The target is a bacterial integron gene cassette protein.

Target sequence: MKIISVIPLEGYKIRVRFEDGIEGVADLSSLVGRGVFARFADAAYFNQAFINPETDTVTWPGNLDICPDSLYEEITGKKIFGVSADKRRTA

Starting minibinder: PSRAERIANIFEKELNKGKSKKEKKRIYERAIFLAAKRVGLSEEEIKNYEVLEYASLRQMKMILIELLNKAKSEKLKEEILKEIMSLINQ

Co-folded model of the target and the binder:
């Protein structure tokens, strides 16, 4: 799933729009200060989110990005991975 | 390509032979944890990887390459390759 726009919001949230027209807000506060997302605690860094045209992902400086399918699942409640994986497994 | 890049490419190619994206991310997470321990990262350093489920497959591959480049010998890189390849078939 491709993301075509992102707007960083207050409270460690982002508004994103997907190529299929779905738009919503993802709450990233649980990632703040943890692991590779530790820099999200810096609001100036968080606010530099952009769509990387090479990957079509929400990206931050230093090549940190977020899996679009994880965002889609959060926003829609819809599971992408399991269904698509089962249909792509062939013997 | 470096030895680390070649190892990551071999691993990725095998993962792409029928694993779902969710399965690939789970296997990458285990491979990254394994490589981090084998190259001698402390538990504190390993915690930097604990939220990998939000990272893209591209990000996970880059992390694996970074960890492999920390290996102090080419023999260790080959041992890690064997160990992470075995994770695919579990």
């Amino acid at each position: 799933m491709k993301i075509i726009s992102v707007i960083p919001l207050e409270g460690y949230k982002i508004r994103v729009r997907f190529e299929d027209g779905i738009e919503g807000v993802a709450d990233l506060s649980s990632l703040v200060g943890r692991g590779v997302f530790a820099r999200f605690a810096d609001a100036a860094y968080f606010n530099q989110a952009f769509i990387n045209p090479e990957t079509d992902t929400v990206t931050w400086p230093g090549n940190l990005d977020i899996c679009p399918d994880s965002l889609y699942e959060e926003i829609t409640g819809k599971k992408i991975f399991g269904v698509s994986a089962d249909k792509r497994r062939t013997a | 390509p470096s030895r680390a890049e070649r190892i990551a490419n071999i691993f990725e190619k095998e993962l792409n032979k029928g694993k779902s994206k969710k399965e690939k991310k789970r296997i990458y997470e285990r491979a990254i944890f394994l490589a981090a321990k084998r190259v001698g990262l402390s538990e504190e350093e390993i915690k930097n990887y604990e939220v990998l489920e939000y990272a893209s497959l591209r990000q996970m591959k880059m992390i694996l390459i970074e960890l492999l480049n920390k290996a102090k010998s080419e023999k260790l890189k080959e041992e890690i390759l064997k160990e992470i390849m075995s994770l695919i078939n579990q």

All structures and binding effects here are model predictions, and experiments might show something different.

Round 1 tries R58Y in the binder's fourth helix. The starting design, which is the current lead, has no reliable docking position, so Arg58 has no known partners. The model predicts impaired binding. The variant doesn't dock convincingly either, leaving no contacts to explain the drop.

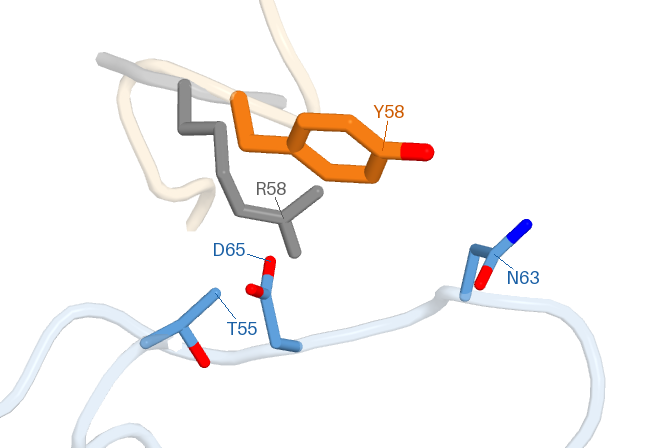
R58Y near target Thr55, Asn63 and Asp65, with the old side chain in gray, the new one in orange and target residues in blue. The close-ups each come from a single predicted structure, whose polar contacts are dashed; some don't hold up in repeat predictions, and the text doesn't count them.

Round 2 reverses a charge with E53K, in the loop before that helix, again with no known partners. Predicted binding shows a loss relative to the current lead. The placement stays uncertain, so the cause is unclear.

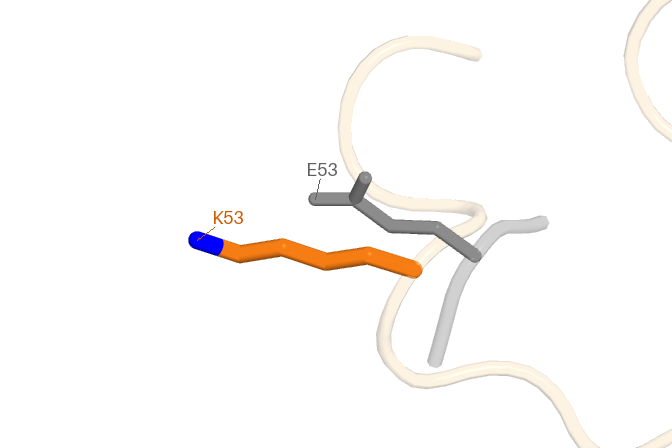
E53K, with no target residue close enough to draw.

Round 3 returns to the unplaced Arg58 with R58F. Engagement with the target likely fades. Like tyrosine, phenylalanine here is not enough to settle the binder onto a site.

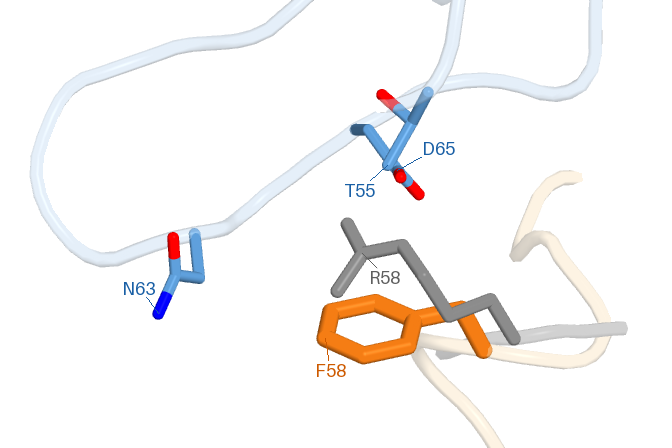
R58F near target Thr55, Asn63 and Asp65.

Round 4 combines V51F/R58Y/Q59A/E78K, spanning the loop and the fourth and fifth helices, where none of the old residues has an assignable contact. The predicted effect is strongly favorable, and this becomes the current lead.

The binder now has a defined position. Its Phe51 lies against target Leu31, Arg34, Phe37 and Gly82, and its Tyr58 against target Thr55 and Asn63. Ala59 grazes target Asn63 and Asp65, while Lys78 has no consistent partner. A large ring reaching a hydrophobic patch is a plausible anchor, but no single replacement can take the credit. Notice that R58Y, unfavorable alone, is carried forward in this company.

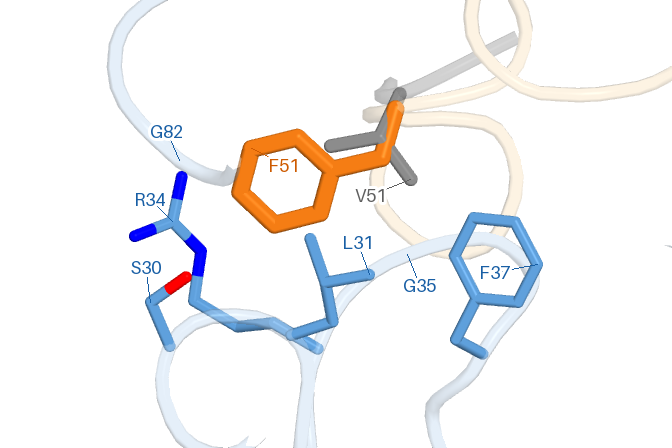
V51F among target Ser30, Leu31, Arg34, Gly35, Phe37 and Gly82, with the old binder laid onto the new pose.

Round 5 tests K25L/E29L/L52E/I63S. In the binder's second helix, Lys25 brushes target Cys67 and Glu29 makes no lasting contact. Binder Leu52 rests on target Val36, which binder Ile63 touches lightly. The computed outcome is a large loss of binding, and the docking becomes uncertain. Putting polar groups in place of both hydrophobic neighbors of Val36 could be responsible, though the replacements aren't separated.

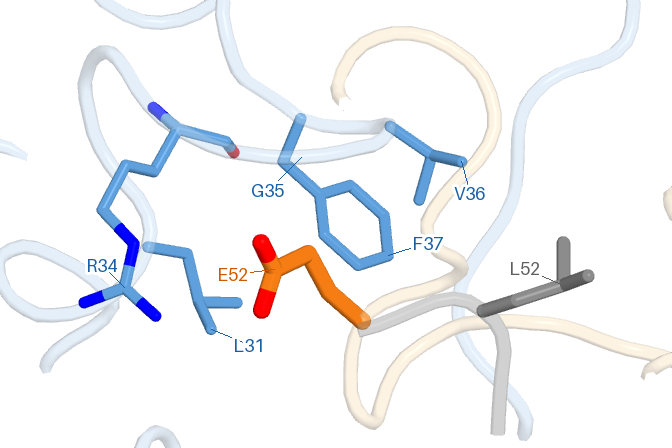
L52E near target Leu31, Arg34, Gly35, Val36 and Phe37.

Round 6 is Y54K. The binder's loop residue Tyr54 nestles against target Leu31, Phe37, Phe81 and Ser84. It hydrogen-bonds to Ser84 and the backbones of Ile80 and Gly82, and its own backbone pairs with that of target Cys67. The model gives severely impaired binding. No dependable pose remains, probably because a charged amine is a poor occupant of a largely hydrophobic pocket.

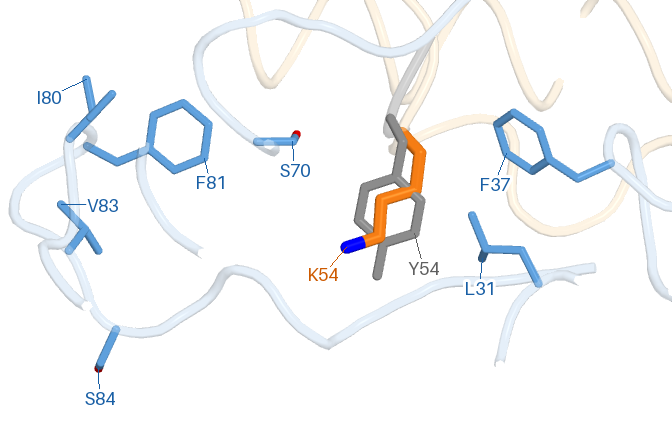
Y54K among target Leu31, Phe37, Ser70, Ile80, Phe81 and Ser84.

Round 7 tries K21R/E29D/F51V/A59E. Binder Lys21 forms a salt bridge with target Asp69, and Glu29 has no regular partner. Phe51 covers the patch around target Leu31 and Phe37, and Ala59 skims target Asn63 and Asp65. Predicted binding falls far below the current lead, with no clear docking. Removing the ring at 51 and placing an acid near Asp65 are both reasonable suspects, but neither is isolated.

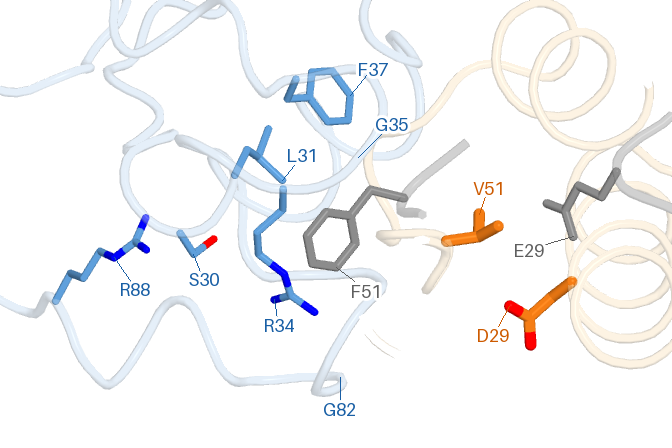
F51V and E29D, with target Leu31, Arg34, Phe37, Gly82 and Arg88.

Round 8 shortens a loop side chain with E50D. Binder Glu50 makes a backbone-to-backbone hydrogen bond with target Val36. Engagement likely weakens sharply, and the model can no longer place the binder. Aspartate could in principle make the same bond, so that contact doesn't explain the result. Its shorter reach or different backbone preferences may matter.

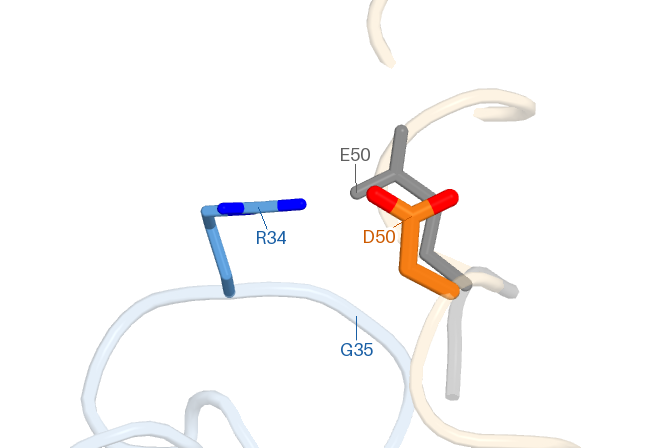
E50D beside target Arg34 and Gly35.

Round 9 makes L52K, at the binder leucine that leans on target Val36. The computed effect is strongly unfavorable, with no settled pose. Valine offers only a nonpolar surface, which branched leucine presumably covers better than a charged residue does. That also fits the loss in round 5, which included glutamate here.

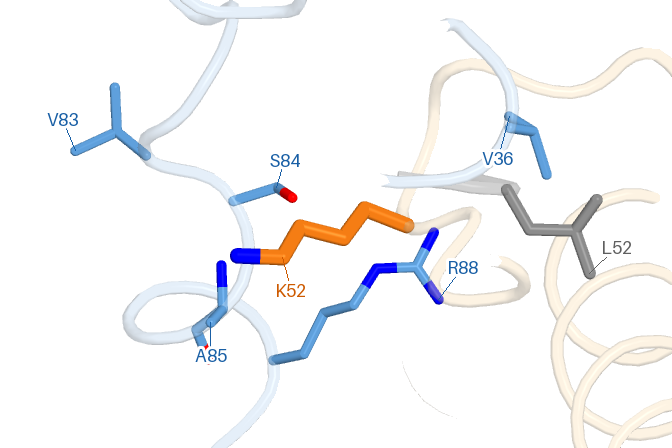
L52K with target Val36, Val83, Ser84, Ala85 and Arg88.

Round 10 puts Y54N at the binder tyrosine lodged among target Leu31, Phe37 and Phe81. The predicted outcome is a major loss of binding, and the docking is again unresolved. Asparagine can form hydrogen bonds, but it is probably too small and polar to fill this pocket.

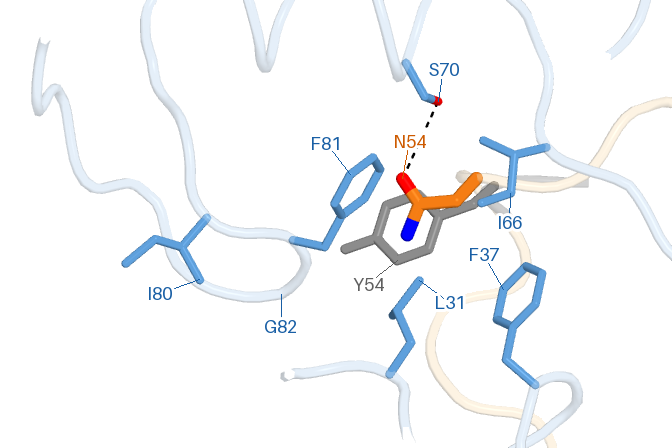
Y54N among target Leu31, Phe37, Ile66, Ser70, Ile80 and Phe81.

Round 11 tests E53D, where the binder's loop glutamate hydrogen-bonds to target Ser84. The model reports greatly impaired binding and no trustworthy placement. The charge is unchanged, so geometry is the likelier issue: aspartate may fall short of its partner or disturb the loop.

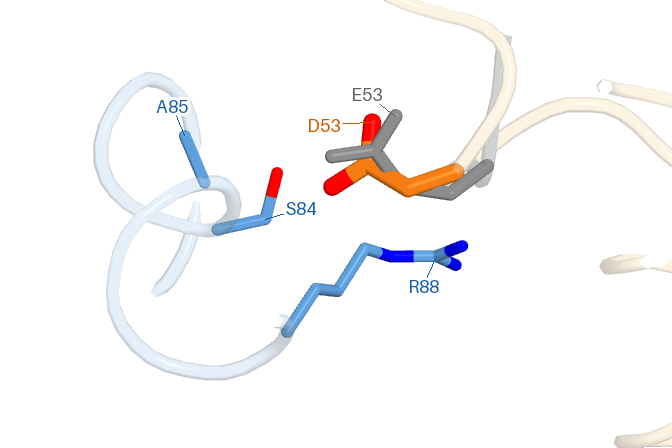
E53D near target Ser84, Ala85 and Arg88.

Round 12 is Y54F, which removes the hydroxyl from the binder tyrosine that hydrogen-bonds to target Ile80, Gly82 and Ser84. Predicted binding shows a gain over the current lead, and the variant takes its place.

Phe54 keeps the contacts with target Leu31, Phe37, Phe81 and Ser84 and the backbone bond to Cys67, and now presses against Ile80. Nearby, binder Glu50 and Phe51 pick up target Arg88, and Phe51 trades Gly82 for Ser84. Binder Tyr49 loosens from target Val36. The hydroxyl's bonds prove dispensable in the model, perhaps because they never repaid the cost of burying a polar group.

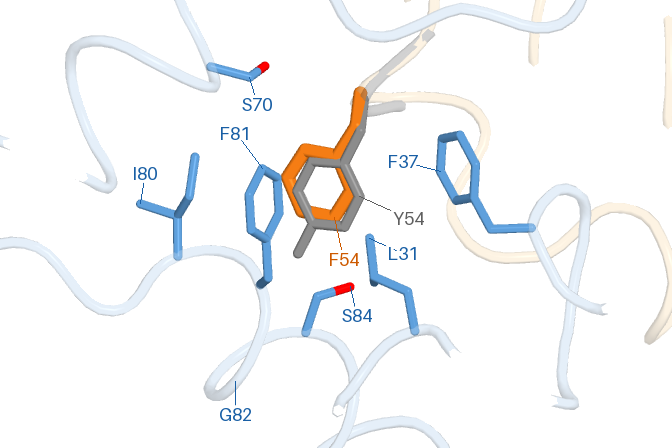
Y54F among target Leu31, Phe37, Ile80, Phe81, Gly82 and Ser84.

Round 13 tries E50N. In the current lead, binder Glu50 has a salt bridge with target Arg34, contact with Arg88 and its backbone bond to Val36. Engagement likely drops steeply, and the pose becomes unreliable. Asparagine cannot form the salt bridge, but charged aspartate also fared badly, so glutamate's length or backbone preference probably counts too.

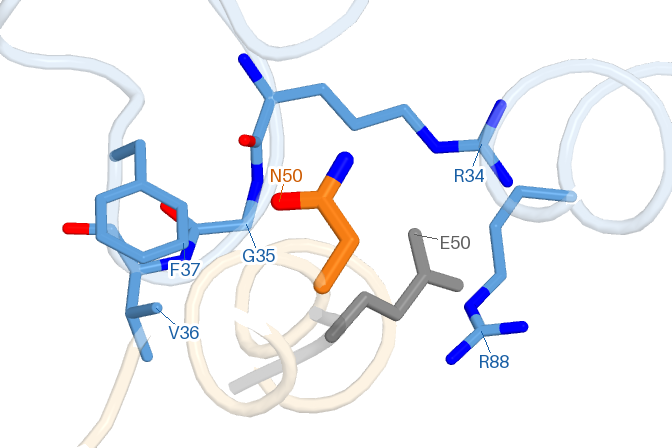
E50N near target Arg34, Gly35, Val36, Phe37 and Arg88.

Round 14 neutralizes a second-helix residue with E29Q. Binder Glu29 only just reaches target Arg88. The predicted effect is unfavorable. Gln29 has no persistent contact, and although binder Phe51 gains target Gly35, binder Glu50 loses both Arg34 and Arg88. A peripheral negative charge may help hold the binder against this arginine-bearing surface.

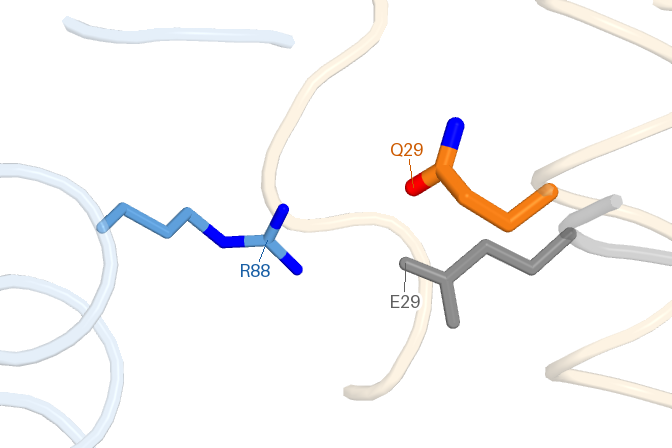
E29Q with target Arg88.

Round 15 makes M62Y in the fourth helix, where binder Met62 sits against target Asn63. The computed outcome is a gain in binding, making this the current lead. Tyr62 keeps the same partner, and binder Ala59 now meets target Leu64. A flat, rigid ring may cover the asparagine better than flexible methionine and seat the helix more closely.

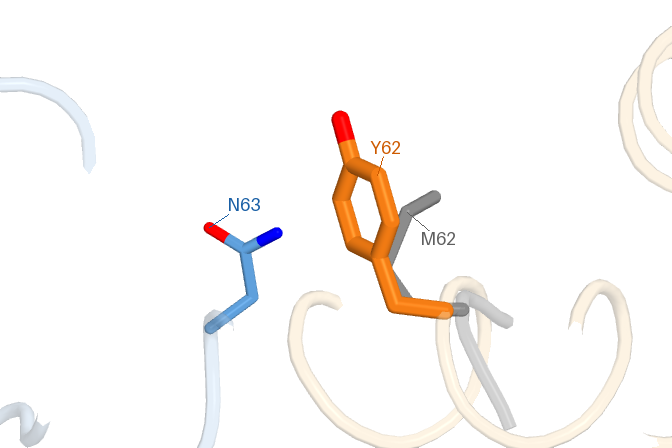
M62Y beside target Asn63.

Round 16 combines Y49E/E50Y/F51W/S56M. Binder Tyr49, in the third helix, brushes target Gly35 and Val36, while Glu50 holds target Arg34, Val36 and Arg88. Phe51 touches target Leu31, Arg34, Phe37, Ser84, Ala85 and Arg88. Ser56 hydrogen-bonds to target Asp65 through both backbone and side chain.

The model predicts heavily impaired binding, with no credible docking. The variant removes the acid at 50 and the hydroxyl at 56, and tryptophan may crowd position 51. Any of these could contribute, as could the new charge at 49.

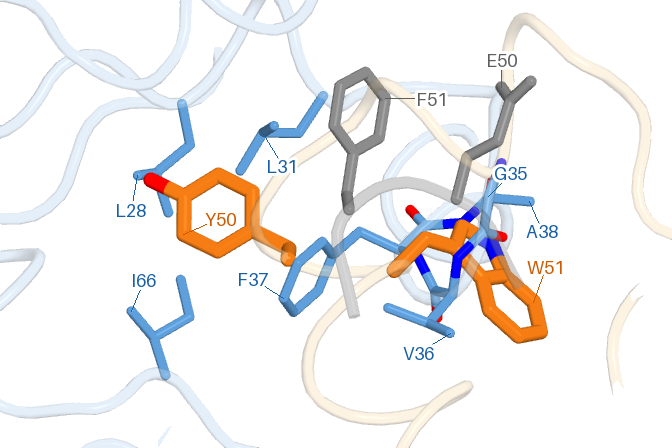
F51W and E50Y, with target Leu28, Leu31, Gly35, Val36, Phe37 and Ile66.

Round 17 introduces L57P at the start of the binder's fourth helix, where Leu57 has no stable target contact. Predicted binding improves on the current lead, and the replacement is kept.

Pro57 has no steady partner either, but binder Tyr58 gains a hydrogen bond to target Asn63, and binder Tyr49 and Ile63 close onto target Val36. Meanwhile, binder Glu50 lets go of target Arg88, and Phe51 of Ser84 and Ala85. Proline often suits the first turn of a helix, so it may work indirectly by stiffening the junction with the binding loop.

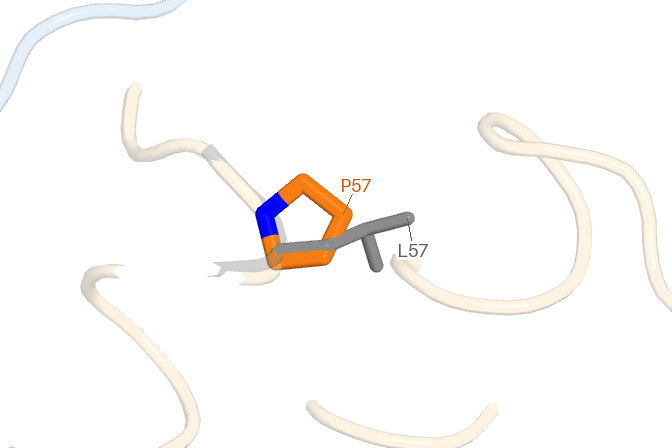
L57P, with no target residue near enough to show.

Round 18 tests F54M. Binder Phe54 contacts target Leu31, Phe37, Ile80, Phe81 and Arg88, with its backbone bonded to Cys67. Engagement likely remains about steady, and the current lead stays. Met54 preserves the backbone bond and touches target Phe37 and Ser70. Despite the narrower contact, a sizeable nonpolar side chain seems sufficient here, even without a ring.

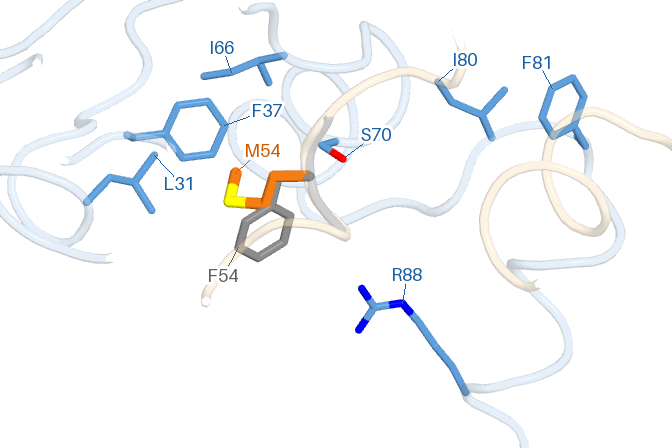
F54M among target Leu31, Phe37, Ile66, Ser70, Ile80 and Phe81.

The best design overall is the one from round 17, carrying V51F/Y54F/L57P/R58Y/Q59A/M62Y/E78K. It is predicted to bind far better than the start, with a confidently modelled interface.

Final sequence: PSRAERIANIFEKELNKGKSKKEKKRIYERAIFLAAKRVGLSEEEIKNYEFLEFASPYAMKYILIELLNKAKSEKLKKEILKEIMSLINQ

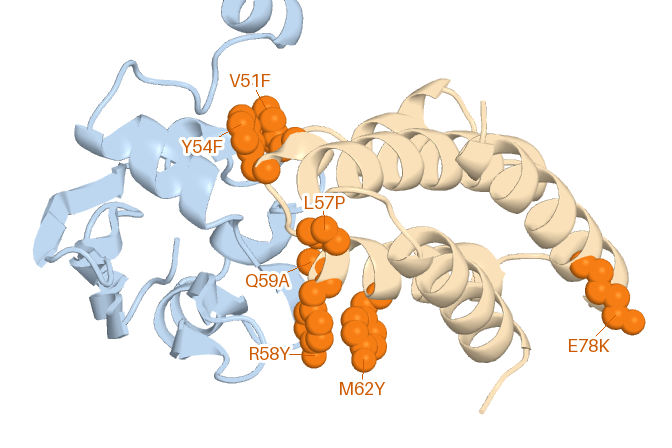
The whole final complex, with the target in pale blue, the binder in pale orange and side chains that differ from the start as orange spheres.

For this target, the predictions favor a binder loop that lays hydrophobic side chains over target Leu31, Phe37, Ile80 and Phe81. Binder position 54 does best with phenylalanine or methionine, less well with tyrosine and poorly with lysine or asparagine. Phenylalanine at 51 appears in every well-docked design, although it is never tested alone. Binder Leu52, helped by Tyr49 and Ile63, supplies nonpolar cover for target Val36.

Polar contacts surround this core. Backbone hydrogen bonds join binder Asn48 and Glu50 to target Val36, and binder Phe54 to target Cys67. The models favor full-length glutamates at binder positions 50 and 53, which end up paired with target Arg34 and Arg88, and retaining the acid at 29. Binder Lys21 and Ser56 complement target Asp69 and Asp65, though their individual worth is untested. In the fourth helix, the preferred arrangement is proline at 57, tyrosines at 58 and 62 against target Asn63, and a small alanine at 59 beside target Leu64.

The predictions argue against charge at binder position 52, a charged or small polar residue at 54, and shortening either loop glutamate, however conservative that replacement looks.